Researcher: Which surface of the target does this minibinder cover? The target is methylated-DNA--protein-cysteine methyltransferase from Nitrospinota.

Target sequence: MIKVYSRTPLNKPVIYTIFSNPIGLTGLVATSNGLISIINNLKNESSIKQHLSLLTNSEIVKQPSDFKDLVKQFSLYFKGTLRIFDFPLDLSLGTPFQQKVWKKLLTIPYGKTRSYKWLASKIKNPQASRAVGNANGMNPLPIVIPCHRIIKGNGDLGGYTGGVNIKRFLINLEQIN

Starting binder, 65 residues: MSVEERAEEIVRKLAAEKGESPEEYGAKNYDKIAAYYAEKGDKELQFAFADKIIESKKKAKEARQ

In silico complex, binder last:
Amino acid sequence: MIKVYSRTPLNKPVIYTIFSNPIGLTGLVATSNGLISIINNLKNESSIKQHLSLLTNSEIVKQPSDFKDLVKQFSLYFKGTLRIFDFPLDLSLGTPFQQKVWKKLLTIPYGKTRSYKWLASKIKNPQASRAVGNANGMNPLPIVIPCHRIIKGNGDLGGYTGGVNIKRFLINLEQIN
Amino acid sequence: MSVEERAEEIVRKLAAEKGESPEEYGAKNYDKIAAYYAEKGDKELQFAFADKIIESKKKAKEARQ
């Protein structure tokens, strides 16, 4: 499933790596300003290059050494022992509204969930639950920015890029710890 | 054979190769096994082992209480 990102390519270089984890093959992509994209469920390494060629007009460099610490953080997260990711984030793919939503998602504590209505209220636009849901679904940094922690007011999980089984797993992993 | 029974058999075999109990081996390795089956595209075993990560943490938490 392909998430729609900005149509305007960046004019700066990106570095990337790929690693395996319990939810599949994941690409990590960074600029000089930080982590800009996380791409889960990659079919193979070559499929990330197609995404990256649309992301930037500049150099694309595979640089696993620059991600060693973040990959270790993901390993600890999936073991249920890491609660907070510590890595610089580059949110520049998003509109100001999207960035506001994504920054508010970061305030949802590990192991907790909130509703789409709560999120709309916290960005001071309580009538914007649909727009907030769309921004939540456009999250370029899944897991690190915890869009999976947003659920429907009735307790149903709602949607998730890559499927509801992944969302359920992430929520359950966090709640047992 | 159910997916769950298949997953338990896989863990028993891997643990035996290391001279460990299935419980010891699994607690350290379920995430890696889930990742392996995720890469192979075996979603049934992928999520069976993902669930075992959670079950293992629950058992460890209960044992400490």

Modeller: Binder helices 2 and 3 cover the target's strand and loop at S20 to G24, its helical residues F78 and K79, and a largely hydrophobic helix face bearing I166, F169, L173 and I176. Every structure and binding effect we discuss is computed, not measured.

Researcher: Binder D31 rests against target K79 and forms a salt bridge with it. True or false: D31->E would favor binding.

Modeller: False; it is predicted to disfavor binding. E31 shifts onto target P22, and K79 loses both the salt bridge and its hydrogen bond to the binder's backbone. Leaving that lysine without these polar partners may be the cost.

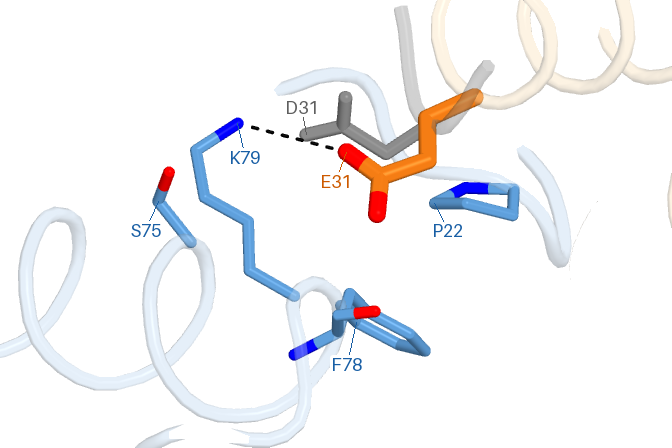
D31->E, with the old side chain gray, the new one orange, and target P22, F78 and K79 blue. Throughout, dashed lines are the polar contacts of just the one model drawn; the discussion ignores those that don't recur across predictions.

Researcher: Binder A50 touches target F169. Is the binder improved by A50->W together with D31->E, at the K79 salt bridge?

Modeller: It appears not; predicted binding worsens greatly, and no reliable bound arrangement emerges. The decline exceeds that of D31->E alone, suggesting that tryptophan's rigid bulk fits poorly beside F169.

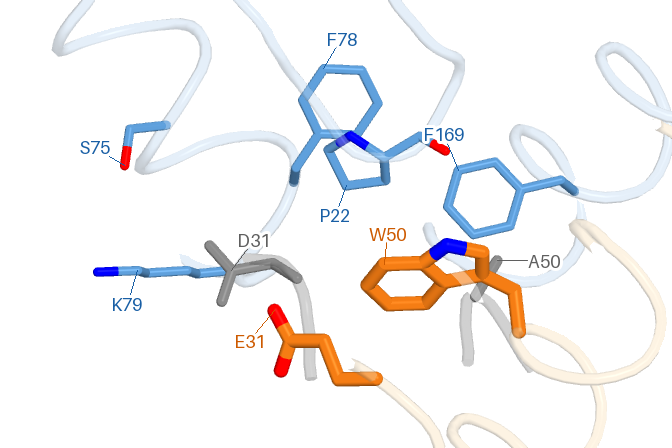
A50->W and D31->E with target P22, K79 and F169.

Researcher: Binder K28 hydrogen-bonds through its backbone to target K79. How does K28->E rank against the parent sequence, still the starting design?

Modeller: The candidate is predicted to bind more strongly and becomes the parent sequence. The backbone bond stays, and binder K57 gains contact with target N177. A negative charge probably suits the neighborhood of K79 better than a positive one.

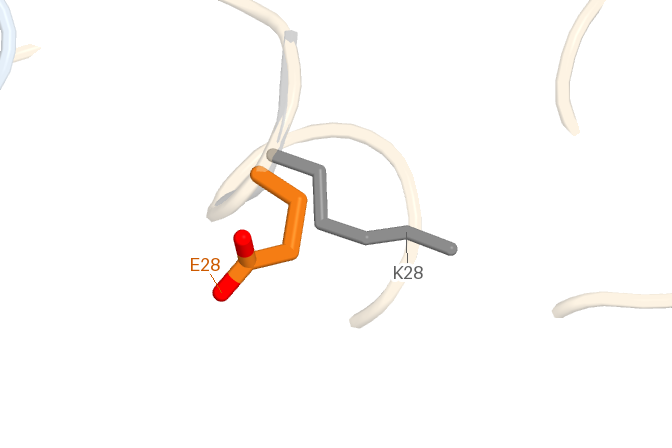
K28->E, with no target residue near enough to be drawn.

Researcher: Is E28->M, at that same backbone bond to K79, harmful or helpful?

Modeller: Harmful, by the prediction. M28 only grazes K79, and the bond is gone. Methionine offers no charge to attract the lysine, which may explain the decline.

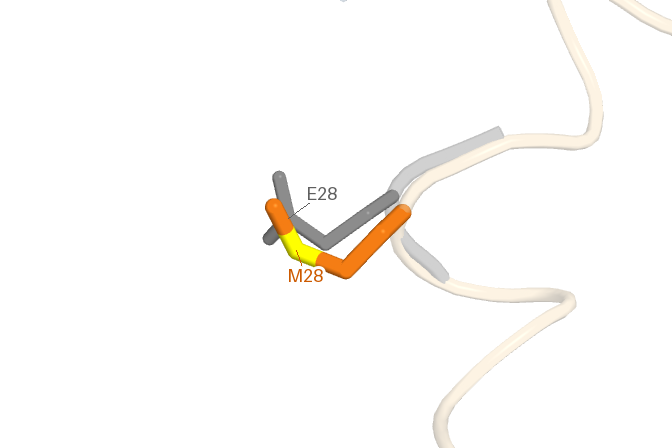
E28->M, with no target residue close enough to show.

Researcher: Binder K52 has no lasting target contact, while D31 pairs with K79. Should I expect D31->E with K52->M to boost binding?

Modeller: No, expect a large decline. E31 again moves to P22, and the salt bridge and backbone bond to K79 vanish, although binder E39 gains a hydrogen bond to target S20. The K79 losses plausibly contribute; the contacts don't reveal the role of M52, which stays off the interface.

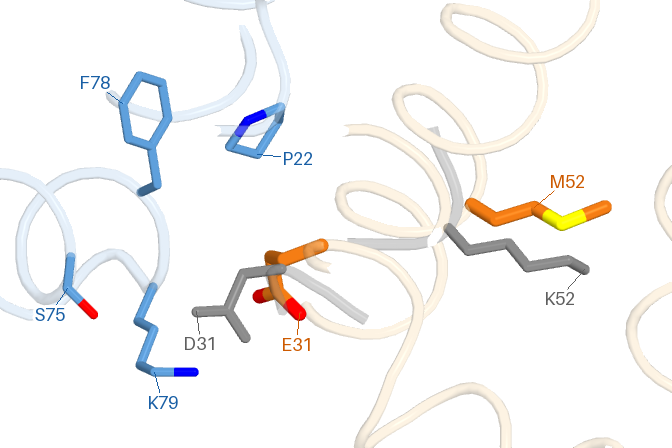
D31->E and K52->M with target P22, F78 and K79.

Researcher: Binder A35 lies against target S20 and N21, with a backbone bond to S20, and binder I53 touches P22. Is it correct that A35->S with I53->W outperforms the parent sequence?

Modeller: It underperforms badly in the prediction, with no dependable placement on the target. Tryptophan could crowd P22, but its effect cannot be separated from the serine's.

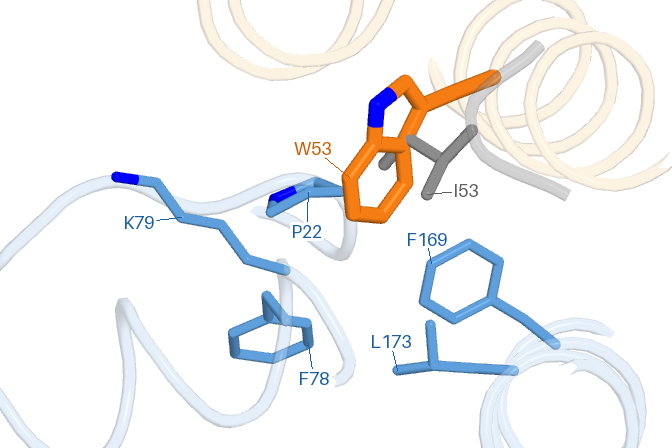
I53->W with target P22, F78, F169 and L173.

Researcher: Binder A34 sits on P22, and A50 on F169. True or false: A34->Q with A50->S would favor binding.

Modeller: False; the pair is predicted to disfavor it heavily, and the binder's position becomes uncertain. Both mutations put polar groups against nonpolar rings, so either could be responsible.

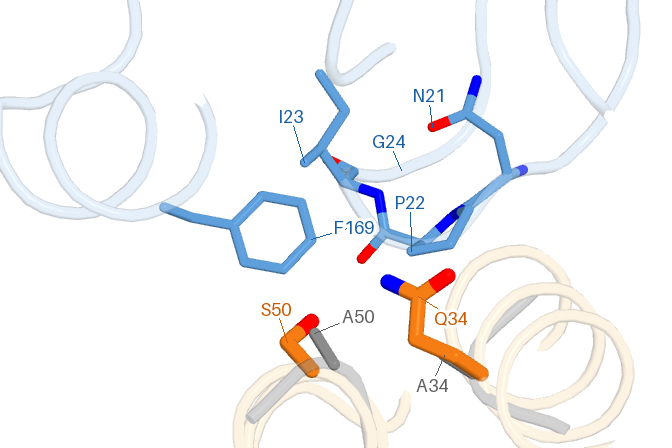
A34->Q and A50->S laid onto the parent sequence's pose, with target P22, I23 and F169.

Researcher: Binder A38 touches target G24. Binder K57 bonds to the backbone of K79 and touches I176 and N177. Is the binder improved by A38->S with K57->E?

Modeller: It appears not; computed binding is much worse. S38 hydrogen-bonds to the G24 backbone, but E57 keeps only I176. Binder E28 and Q46 also lose bonds to target K79 and I23, respectively. Glutamate cannot donate a hydrogen bond as lysine does, a possible cause, though neither mutation is isolated.

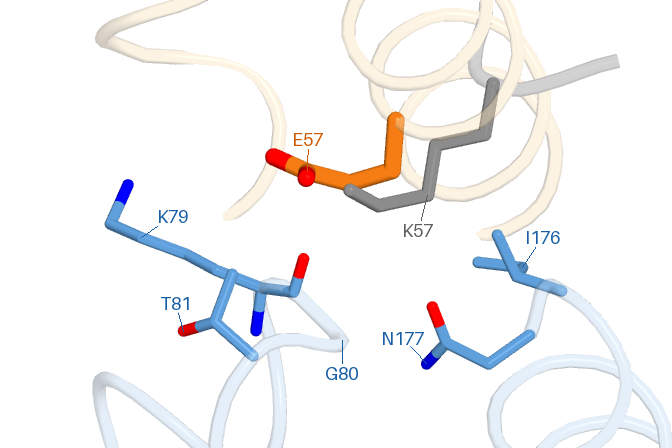
K57->E with target K79, G80, I176 and N177.

Researcher: Binder K32 puts a positive charge near target K79, and A50 touches F169. Which binds more strongly, the parent sequence or K32->Q with A50->M?

Modeller: The candidate appears stronger in the prediction, and both mutations carry forward. Q32 merely brushes K79, while M50 reaches both I166 and F169. Binder E39 gains a bond to S20, though A38 leaves G24 and Q46 loses its I23 bond. Relief of charge repulsion and a flexible hydrophobic filling may both help.

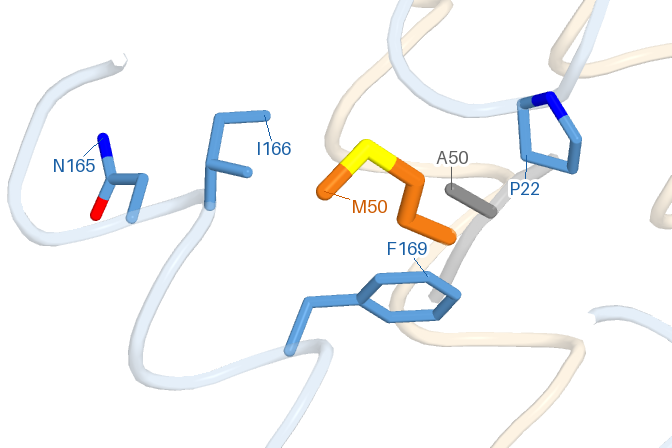
A50->M with target P22, N165, I166 and F169.

Researcher: Binder I54 lies against target F169, N172 and L173. K57 touches L173 and I176 and bonds to the K79 backbone. Is I54->Y with K57->W harmful or helpful?

Modeller: Harmful, as modelled. W57 keeps the backbone bond and touches more of the target, but Y54 gives up F169 and L173, resting on N172 and I176. Losing isoleucine's hydrophobic fit may outweigh the added contacts, though either mutation could be at fault.

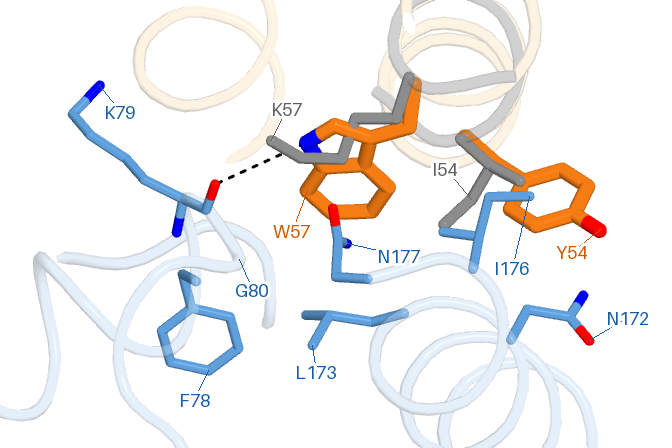
K57->W and I54->Y with target K79, N172, L173 and I176.

Researcher: Binder I53 now touches P22 and F169. Is it correct that I53->Q outperforms the parent sequence?

Modeller: No, predicted performance is on par, so I53 stays. Q53 exchanges those contacts for a hydrogen bond to the backbone of target F78, and the gain seems to offset the loss.

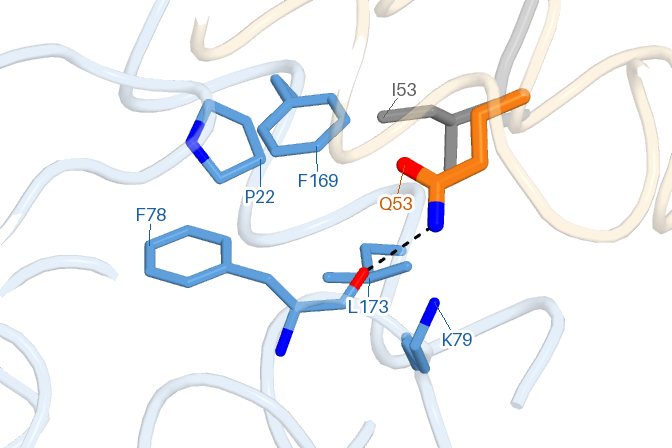
I53->Q with target P22, F78 and F169.

Researcher: Binder D31 still pairs with K79, and A35 lies against S20 and N21. True or false: D31->N with A35->T would favor binding.

Modeller: True, according to the prediction, and this becomes the parent sequence. N31 trades the salt bridge for contact with P22 and a bond to the F78 backbone. T35 keeps alanine's contacts, and K57 gains a bond to N177. Asparagine's amide can donate a hydrogen bond where aspartate cannot, which may help, but threonine could share the credit.

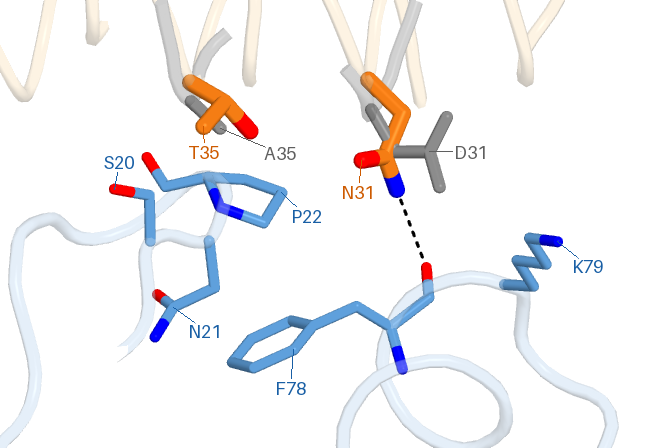
A35->T and D31->N with target S20, N21, P22 and F78.

Researcher: Binder E28 now forms a salt bridge with K79, and Q46 bonds to the backbone of target P22 and I23. Is the binder improved by E28->D with Q46->W?

Modeller: It appears not; predicted binding falls sharply. D28 has no stable target contact. W46 keeps the P22 bond and leans on target I23, N41 and I166, but loses the I23 bond. M50 also leaves I166, and K57 leaves N177. Aspartate may be too short, and tryptophan may displace the methionine.

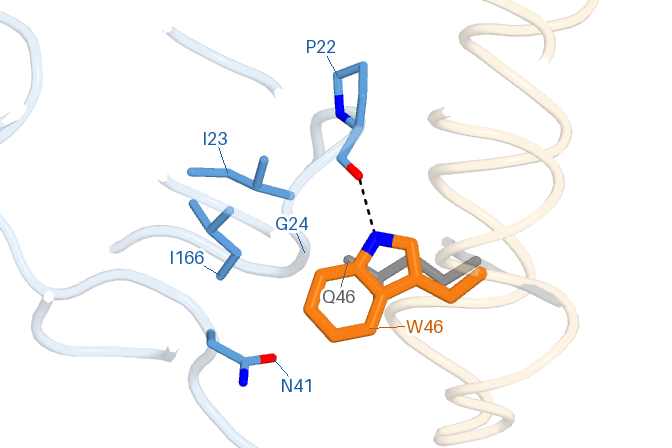
Q46->W with target P22, I23, N41 and I166.

Researcher: With binder E28 paired to K79, and N31 engaging P22 and F78, how does E28->K with N31->D rank against the parent sequence?

Modeller: The parent sequence is predicted to bind more strongly. D31 recovers its salt bridge, but the P22 and F78 contacts go, and K28 holds nothing steadily. These reversions together support the E28 and N31 pairing without separating their contributions.

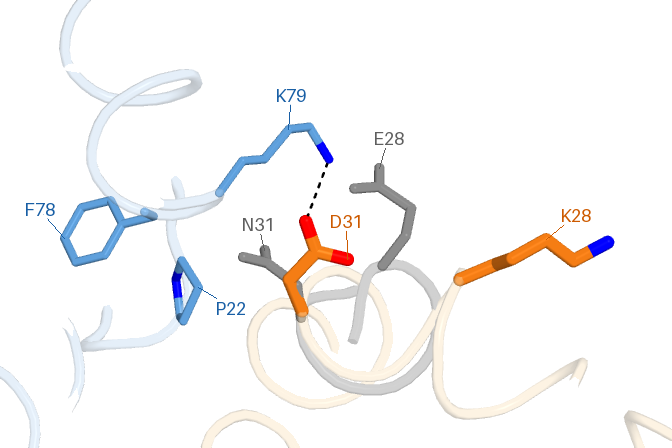
N31->D and E28->K with target P22, F78 and K79.

Researcher: Binder A34 rests on P22, and I54 on F169, N172 and L173. Is A34->E with I54->V harmful or helpful?

Modeller: Very harmful in the prediction, leaving no trustworthy complex to inspect. Glutamate may be too large and polar beside P22, or valine too short to span the helix face.

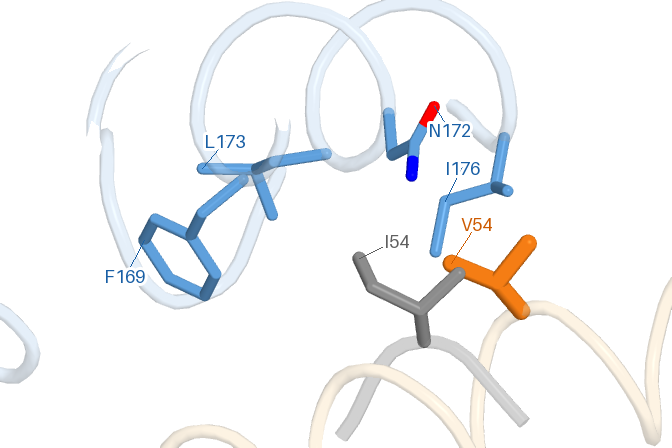
I54->V with target F169, N172, L173 and I176.

Researcher: Which design is best overall?

Modeller: The one carrying K28->E, D31->N, K32->Q, A35->T and A50->M. It is predicted to bind far better than the start, with a confidently modelled interface.

Final sequence: MSVEERAEEIVRKLAAEKGESPEEYGAENYNQIATYYAEKGDKELQFAFMDKIIESKKKAKEARQ

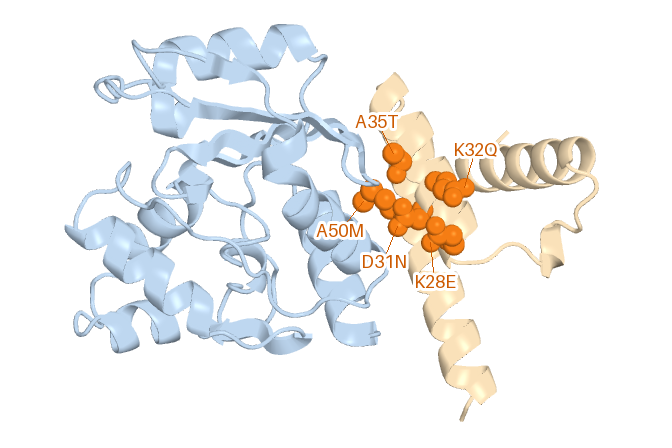
The whole final complex, with the target pale blue, the binder pale orange, and side chains that differ from the start as orange spheres.

Researcher: What does this target want from a binder?

Modeller: The predictions favor nonaromatic hydrophobic side chains around target F169: binder M50 also reaches I166, and I54 reaches L173. Position 53 accepts isoleucine or glutamine. Binder F47 and K58 flank this patch, touching target N165 and I176.

Around target K79, they favor glutamate's charge and reach at binder position 28, neutral amides at 31 and 32, and lysine at 57 to bond with the K79 backbone and N177. Along target S20 to I23, they favor compact binder residues A34 and T35, with hydrogen bonds from E39 and Q46.

They disfavor methionine at 28, glutamate at 31 and, apparently, tryptophan at 50. With less certainty, because the mutations come in pairs, they also argue against long polar side chains at 34, serine at 50, tyrosine or valine at 54, glutamate at 57, and tryptophan at 46, 53 or 57.